# Fitting an antibody to ribosomal protein uL24

A cysteine in a short loop, just after a proline and an asparagine, marked the site for this antibody Fv on bacterial large ribosomal subunit protein uL24. All structures and outcomes described here were computed from models of the interface, not measured.

Target sequence: MLGFSLNVKKNDQVAVITGKDKGKQGKVLRILRAKGKVIIEGVNQKKKHSRPTGKNPQGGIIEIDAPIHISNVMVICPNCSKLTRIGKKFLGNGKKVRICKKCQEVIEK

Starting design: VH: QVQLVQSGAEVKKPGASVKVSCKASGYTSLLRVFHWVRQAPGQGLEWMGRIIFQMDFTKYAPRLQDRVTMTRDTSTSTVYMELSSLRSEDTAVYYCARSYSPIPDGDYVWGQGTTVTVSS VL: DVVMTQSPLSLPVTLGQPASISCKSSQSIDPNDPLNDLNWFQQRPGQSPRRLIYKISNRASGVPDRFSGSGSGTDFTLKISRVEAEDVGVYYCMQEYVSLATFGQGTRLEIK

Predicted structure:
Amino acid sequence: MLGFSLNVKKNDQVAVITGKDKGKQGKVLRILRAKGKVIIEGVNQKKKHSRPTGKNPQGGIIEIDAPIHISNVMVICPNCSKLTRIGKKFLGNGKKVRICKKCQEVIEK
Amino acid sequence: QVQLVQSGAEVKKPGASVKVSCKASGYTSLLRVFHWVRQAPGQGLEWMGRIIFQMDFTKYAPRLQDRVTMTRDTSTSTVYMELSSLRSEDTAVYYCARSYSPIPDGDYVWGQGTTVTVSS
Amino acid sequence: DVVMTQSPLSLPVTLGQPASISCKSSQSIDPNDPLNDLNWFQQRPGQSPRRLIYKISNRASGVPDRFSGSGSGTDFTLKISRVEAEDVGVYYCMQEYVSLATFGQGTRLEIK
């Protein structure tokens, strides 16, 4: 089912399960669906020269959070605090919500 | 060494509320789970609940869920436990403790405790 | 609600002898279920608790190897192979399941 390959959402807490950042955790800042990648706060950081801006009026070298492949992460369930795969469930009103496959609780906040 | 520093002792009257703080030192990107545990004089440990710091998600012990509220302030790395409608049996030392998730072998550290005395 | 029952509640032990503390859960604890976690804590007189054992049998960092945990199902044991004077205190088991935790009532270990 190609339409279900990206169960991770913005603001999810995730852990990196493989690669050079294995063991790092962070909040999902952005999902790049076309590439199957995500940007995670504090993960896969790279140095970049930045011109002076309103946010960084001095400019200089900054770190940015570069994309990593979604296969390298798992979601941390807020209800059970464990790494989990994500299931889907339809509510009585037809709304589709994500569930934690470990504790079976709805992940949506 | 990461330390958990709790607010000072408090004396309260029945029916009041108390709010205890727990400040964590040191930076970490790991998911931090803060537990609150109390110990009445001469008694055992009672788990009160926990808050997941980064997610602002709480779970409370069923016996206390109608009176306890846990919150956090990300800018100061501080968690709070508030217990309302205090009774004399709420007299205890209140501990915060921190674990990491989902890492089971990570540090499990405890604050120094905060004595709360409820008396008329 | 899970109830954790410890025995004995008071445990006088001669220095250098072994000690064994039992913890019984009202619900089965599957060691292969990642949602379950069985911990042991030590509280020395006048101190905050510290973790000795996590996930039934794993020693926490800095815990002497004379401490060991075992058990399955509903029955769990903390053993001290040779009791030392510094081991005086109260020992608590704690089960965590789906982020809800419950302590046993404690076992006071004393040197007789």

Numbering runs sequentially along each chain, with H: and L: marking the antibody's heavy and light chains. Target residues, like that cysteine, Cys80, have no prefix. Each candidate was built on and compared with the working design, the best one so far.

## Candidate 1

Serine in place of H:Pro102 and leucine in place of L:Pro34 made for a far looser predicted binder than the start. H:Pro102, in CDR-H3, had rested against Lys82 and Leu83, and L:Pro34, in CDR-L1, against Lys102. The variant could not be placed reliably, so its contacts were unknown.

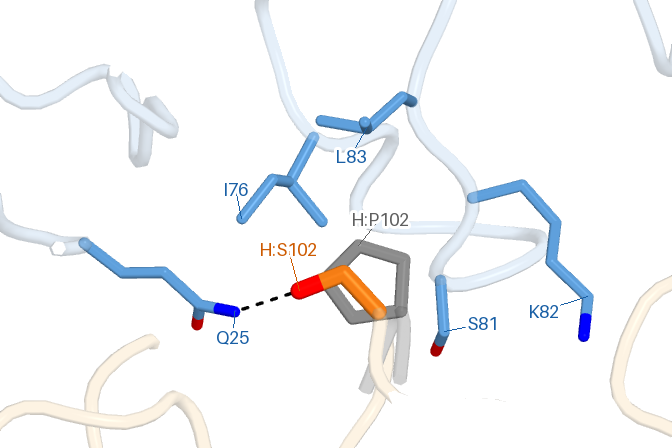
Serine in place of H:Pro102 near Lys82 and Leu83, with the old side chain gray, the new one orange and target residues blue. These views use one predicted model apiece and draw its polar contacts as dashes; the text counts only contacts that most of the models share.

## Candidate 2

Asparagine in place of H:Leu31 and glutamate in place of H:Pro102 were expected to weaken the complex greatly. In CDR-H1, H:Leu31 had contacted Gln13 and Ile76 while its backbone hydrogen-bonded to Gln25. No dependable structure emerged, but polar groups may have been poor partners for Ile76 and Leu83.

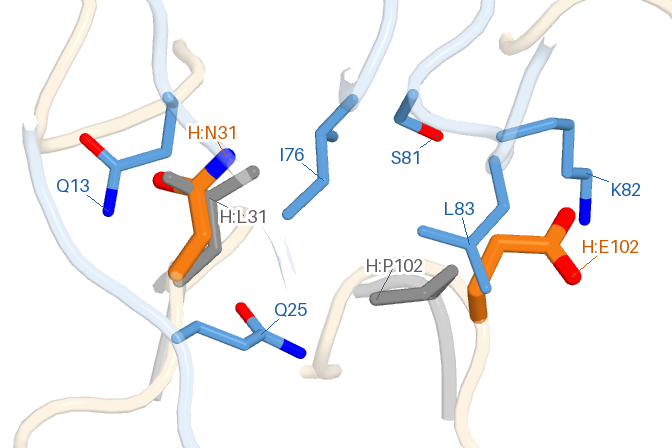
Asparagine at H:31 and glutamate at H:102, with Gln13, Ile76 and Leu83.

## Candidate 3

With threonine in place of both H:Lys59 and H:Pro102, the antibody was predicted to bind much more loosely. The CDR-H2 lysine had only grazed Asn79, so the proline had more contact to lose, but the uncertain model could not separate their effects.

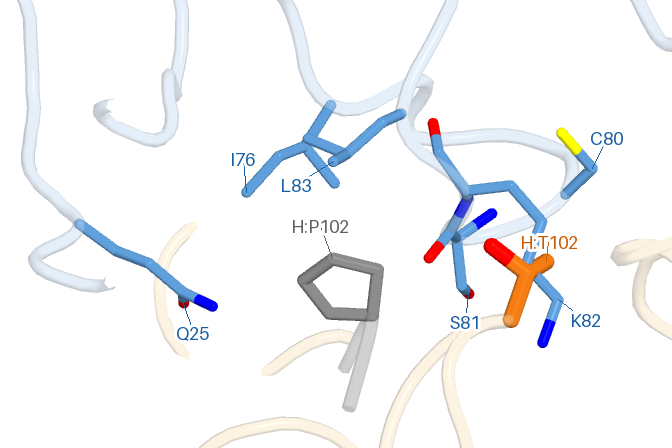
Threonine at H:102, overlaid on the earlier pose near Lys82 and Leu83.

## Candidate 4

The variant with asparagine in place of H:Leu30 and glutamate in place of L:Leu35 ranked far below the working design for predicted binding. H:Leu30 had leaned on Gln25, and L:Leu35 on Cys80, Lys102 and Cys103. The new contacts were unresolved, though a charge would plausibly sit badly against two cysteines.

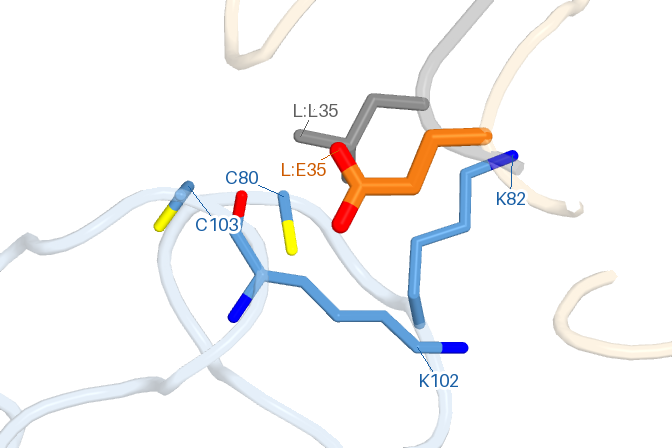
Glutamate at L:35, with Cys80, Lys102 and Cys103.

## Candidate 5

With phenylalanine in place of H:Leu31 and tyrosine in place of H:Gln54, the modelled antibody held the target far less firmly. Both original residues had bordered Gln13, the glutamine only lightly. Two aromatic rings may have crowded that area, although no trustworthy pose was available to confirm it.

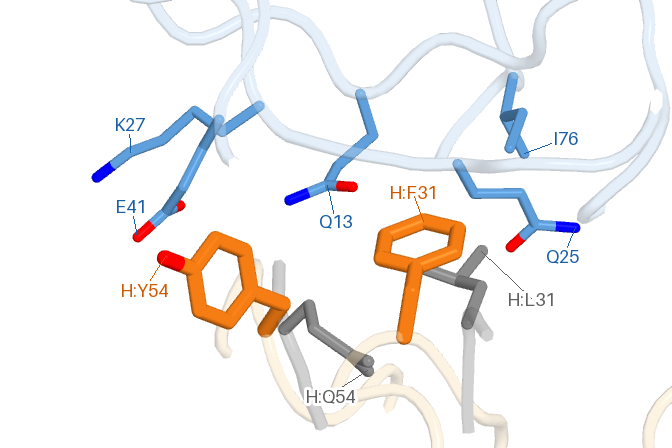
Phenylalanine at H:31 and tyrosine at H:54, overlaid on the earlier pose near Gln13 and Ile76.

## Candidate 6

With glutamate in place of H:Lys59 and tyrosine in place of H:Pro102, the predicted association deteriorated sharply. These mutations reversed a charge near Asn79 and added bulk where proline had met Lys82 and Leu83. Either could explain why the model found no convincing fit.

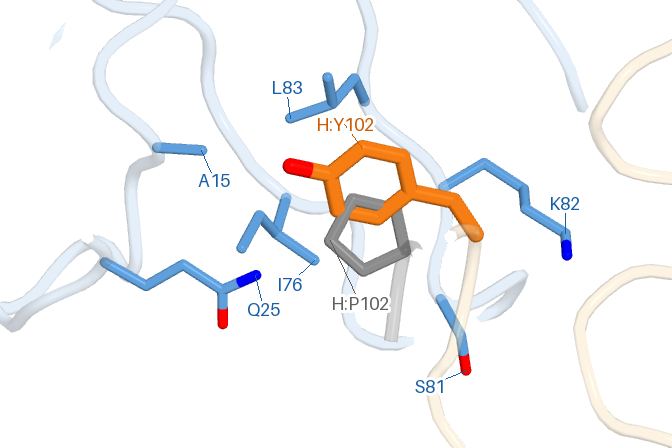
Tyrosine at H:102, overlaid on the earlier pose near Ser81, Lys82 and Leu83.

## Candidate 7

Phenylalanine in place of H:Ser29 and alanine in place of H:Phe57 left the predicted binder neither tighter nor looser. H:Phe29 reached Lys24, whereas serine had skimmed Gln25. H:Ala57 kept the Pro78 contact but lost Lys109. Elsewhere, H:Ile52 and H:Ser101 gained contacts with Ser81, while L:Ser99 lost hydrogen bonds to Cys80 and Ser81. The start remained the working design.

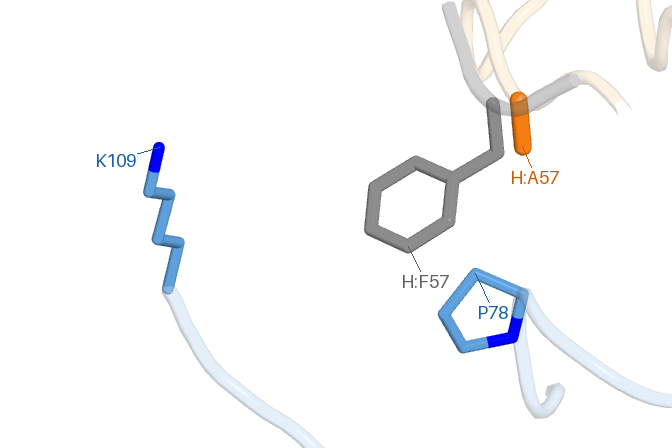
Alanine at H:57, with Pro78 and Lys109.

## Candidate 8

Alanine in place of H:Ser101 was expected to strengthen the complex greatly. This CDR-H3 residue kept its backbone hydrogen bond to Gln25 but gave up its bond to the Ser81 backbone, and H:Arg50 gained one to Ser81. A hydroxyl must shed water to enter an interface, and this one perhaps cost more than it repaid. The alanine was carried forward.

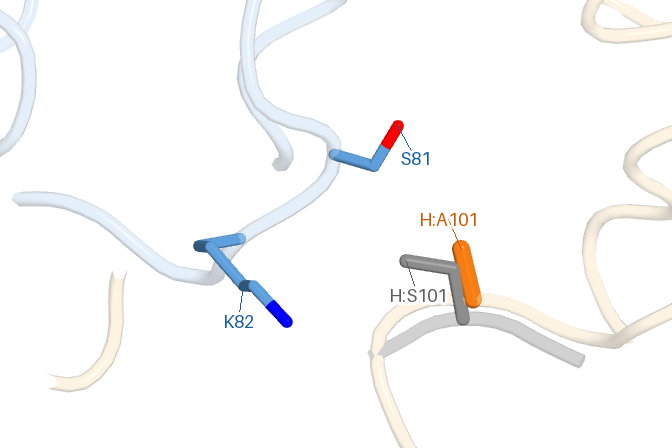
Alanine at H:101, with Ser81 and Lys82.

## Candidate 9

After valine was put in place of H:Ala101 and isoleucine in place of L:Pro34, predicted binding became much looser. The alanine's backbone had bonded to Gln25, and the proline had touched Lys102. The new arrangement was uncertain: valine may have been too wide, or CDR-L1 may have needed proline's rigidity.

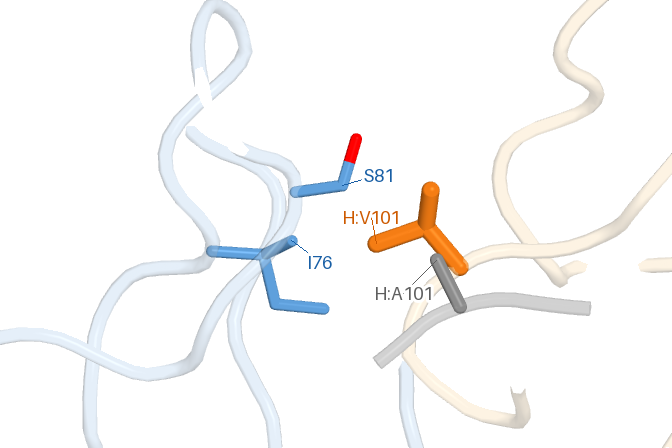
Valine at H:101, with Ile76 and Ser81.

## Candidate 10

Benchmarked against the working design, leucine in place of H:Arg50 ranked far lower for predicted binding. This CDR-H2 arginine had hydrogen-bonded to Ser81 and the backbone of Pro78 and Asn79. A leucine side chain cannot donate such bonds, which probably explains why no reliable complex was found.

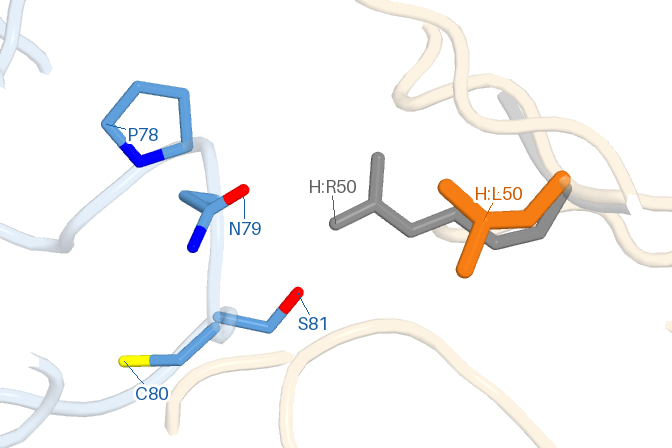
Leucine at H:50, overlaid on the earlier pose near Pro78, Asn79 and Ser81.

## Candidate 11

With valine in place of H:Leu31 and alanine in place of H:Phe57, the antibody was predicted to hold the target more firmly. Valine retained Gln13, Ile76 and the backbone bond to Gln25, and alanine retained Pro78.

The smaller side chains may have let their neighbours settle. H:Ile52 now met Ser81, H:Gln54 met Gln13 and H:Lys59 bonded to the Asn79 backbone, although H:Arg50 lost its bond to Ser81 and L:Ser99 its bonds to Cys80 and Ser81. Both mutations were kept, their separate contributions unknown.

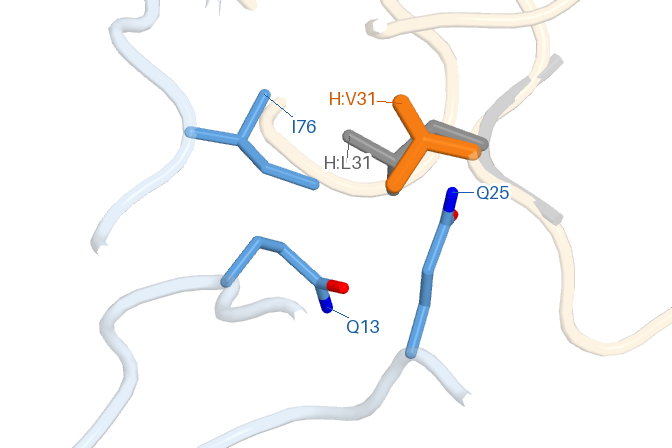
Valine at H:31, with Gln13, Gln25 and Ile76.

## Candidate 12

With lysine in place of H:Ser29, the modelled association seemed to hold about steady. Serine had only brushed Gln25, and lysine did no more than brush Gln25 and Gly42, as might happen at the rim of an interface. Serine stayed.

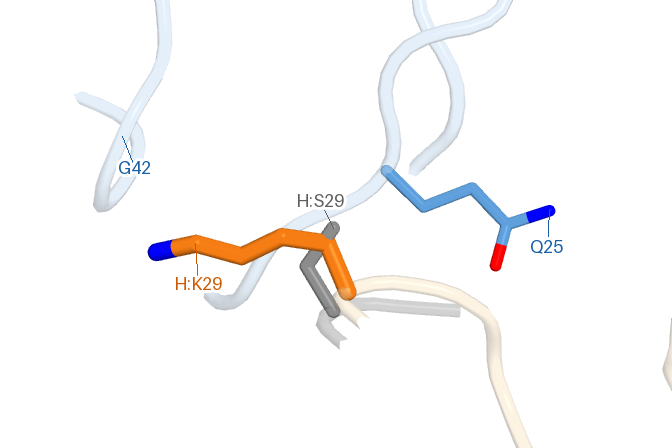
Lysine at H:29, with Gln25 and Gly42.

## Candidate 13

Glycine in place of H:Pro102 and isoleucine in place of L:Val98 made a tighter predicted binder. Glycine traded proline's contacts with Lys82 and Leu83 for a backbone-to-backbone hydrogen bond with Ser81, perhaps helped by its flexibility and the amide hydrogen that proline lacks. In CDR-L3, the larger isoleucine reached Cys103 as well as Cys80, and H:Ala101 also settled against Ser81. The pair joined the working design, sharing the credit.

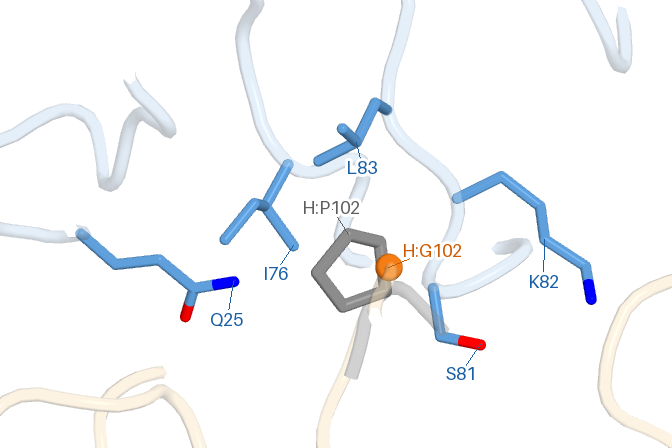
Glycine at H:102, with Ser81, Lys82 and Leu83.

## Candidate 14

Threonine in place of H:Gln54 and arginine in place of H:Ala101 were expected to weaken the complex severely. Glutamine had lain against Gln13 and alanine against Ser81. Arginine plausibly overfilled the alanine's space, but without a credible structure or a separate test, threonine could not be ruled out.

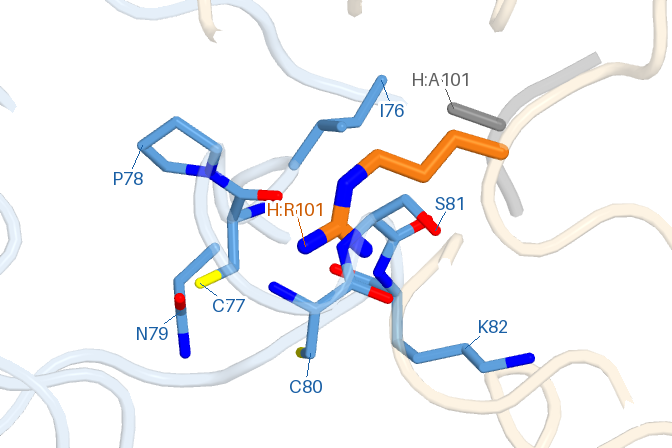
Arginine at H:101, overlaid on the earlier pose near Ile76 and Ser81.

## Candidate 15

After arginine went in place of L:Ser99, the antibody was predicted to bind far more loosely. Serine had nestled against Cys80, whereas arginine formed a salt bridge with Glu105. That apparently could not offset the losses around it: H:Lys59 no longer hydrogen-bonded to Asn79, and L:Ile98 came away from Cys80.

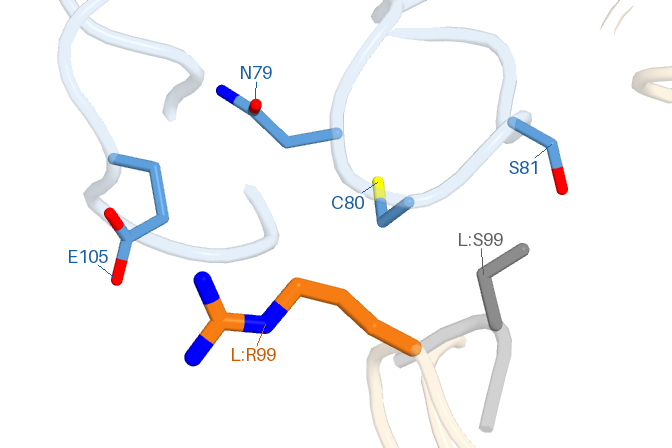
Arginine at L:99, with Asn79, Cys80 and Glu105.

## Candidate 16

The variant with leucine in place of H:Ile52 and valine in place of L:Leu35 ranked about level with the working design for predicted binding. H:52 still touched Pro78 and Ser81, and L:35 still covered Cys80, Lys102 and Cys103. Similar hydrophobic side chains seemed to do the same jobs, and neither was adopted.

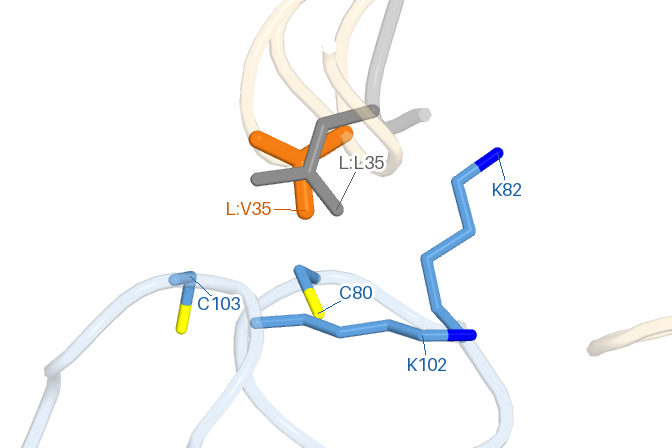
Valine at L:35, with Cys80, Lys102 and Cys103.

## Candidate 17

With arginine in place of H:Ser29, the modelled antibody held the target about as firmly as before. Arginine lay against Glu41 and Gly42, replacing serine's faint contact with Gln25. The added contact brought no evident benefit, so serine was retained.

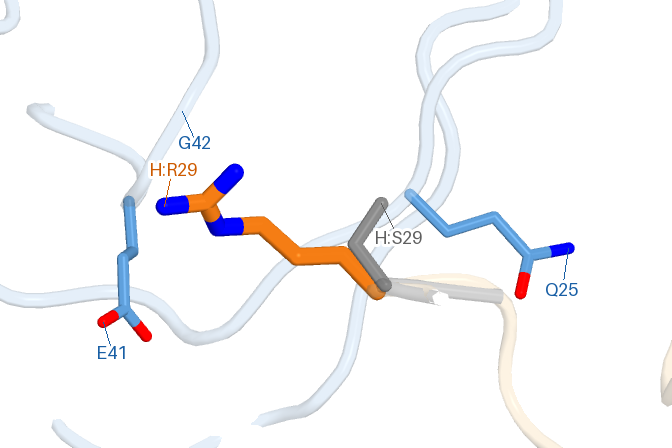
Arginine at H:29, with Gln25, Glu41 and Gly42.

## The final design

Candidate 13 was the best overall, ranking far above the start for predicted binding, with a confidently modelled interface. It carried H:Val31, H:Ala57, H:Ala101, H:Gly102 and L:Ile98.

Final sequence: VH: QVQLVQSGAEVKKPGASVKVSCKASGYTSLVRVFHWVRQAPGQGLEWMGRIIFQMDATKYAPRLQDRVTMTRDTSTSTVYMELSSLRSEDTAVYYCARSYAGIPDGDYVWGQGTTVTVSS VL: DVVMTQSPLSLPVTLGQPASISCKSSQSIDPNDPLNDLNWFQQRPGQSPRRLIYKISNRASGVPDRFSGSGSGTDFTLKISRVEAEDVGVYYCMQEYISLATFGQGTRLEIK

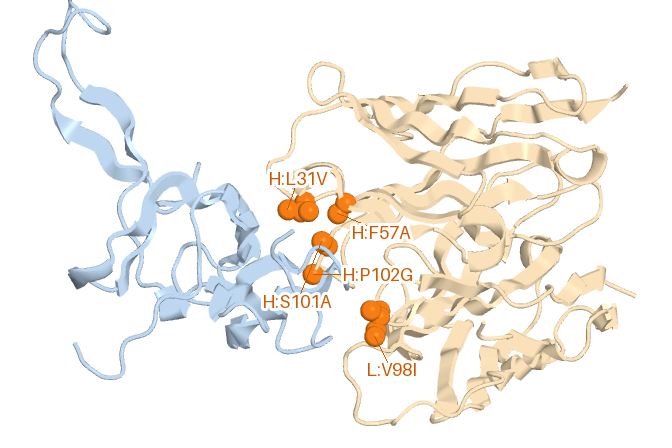
The final complex, with the target pale blue, the antibody pale orange and side chains that differ from the start as orange spheres.

## What this target wants from a binder

The predictions favored hydrogen bonds along the stretch from Pro78 to Ser81, flanked by compact hydrophobic contacts. Arginine at H:50 bonded to the backbone of Pro78 and Asn79, supported by lysine at H:59. In CDR-H3, small residues fared best: alanine at H:101 gave the one gain traced to a single mutation, and glycine at H:102 bonded to the Ser81 backbone.

On one flank, the models favored aliphatic side chains at L:35 and L:98 against Cys80 and Cys103, with a small serine at L:99. On the other, H:Leu30, H:Val31, H:Ile52 and H:Met55 together covered Gln13, Gln25, Ile76 and Pro78. H:57 needed no aromatic ring, and H:29 tolerated very different residues.

The clearest predicted penalties came from leucine at H:50 and arginine at L:99, despite the latter's salt bridge. Paired mutations also argued, less directly, against larger side chains at H:101, polar or aromatic ones at H:31 and H:102, a negative charge at L:35, and replacing L:Pro34.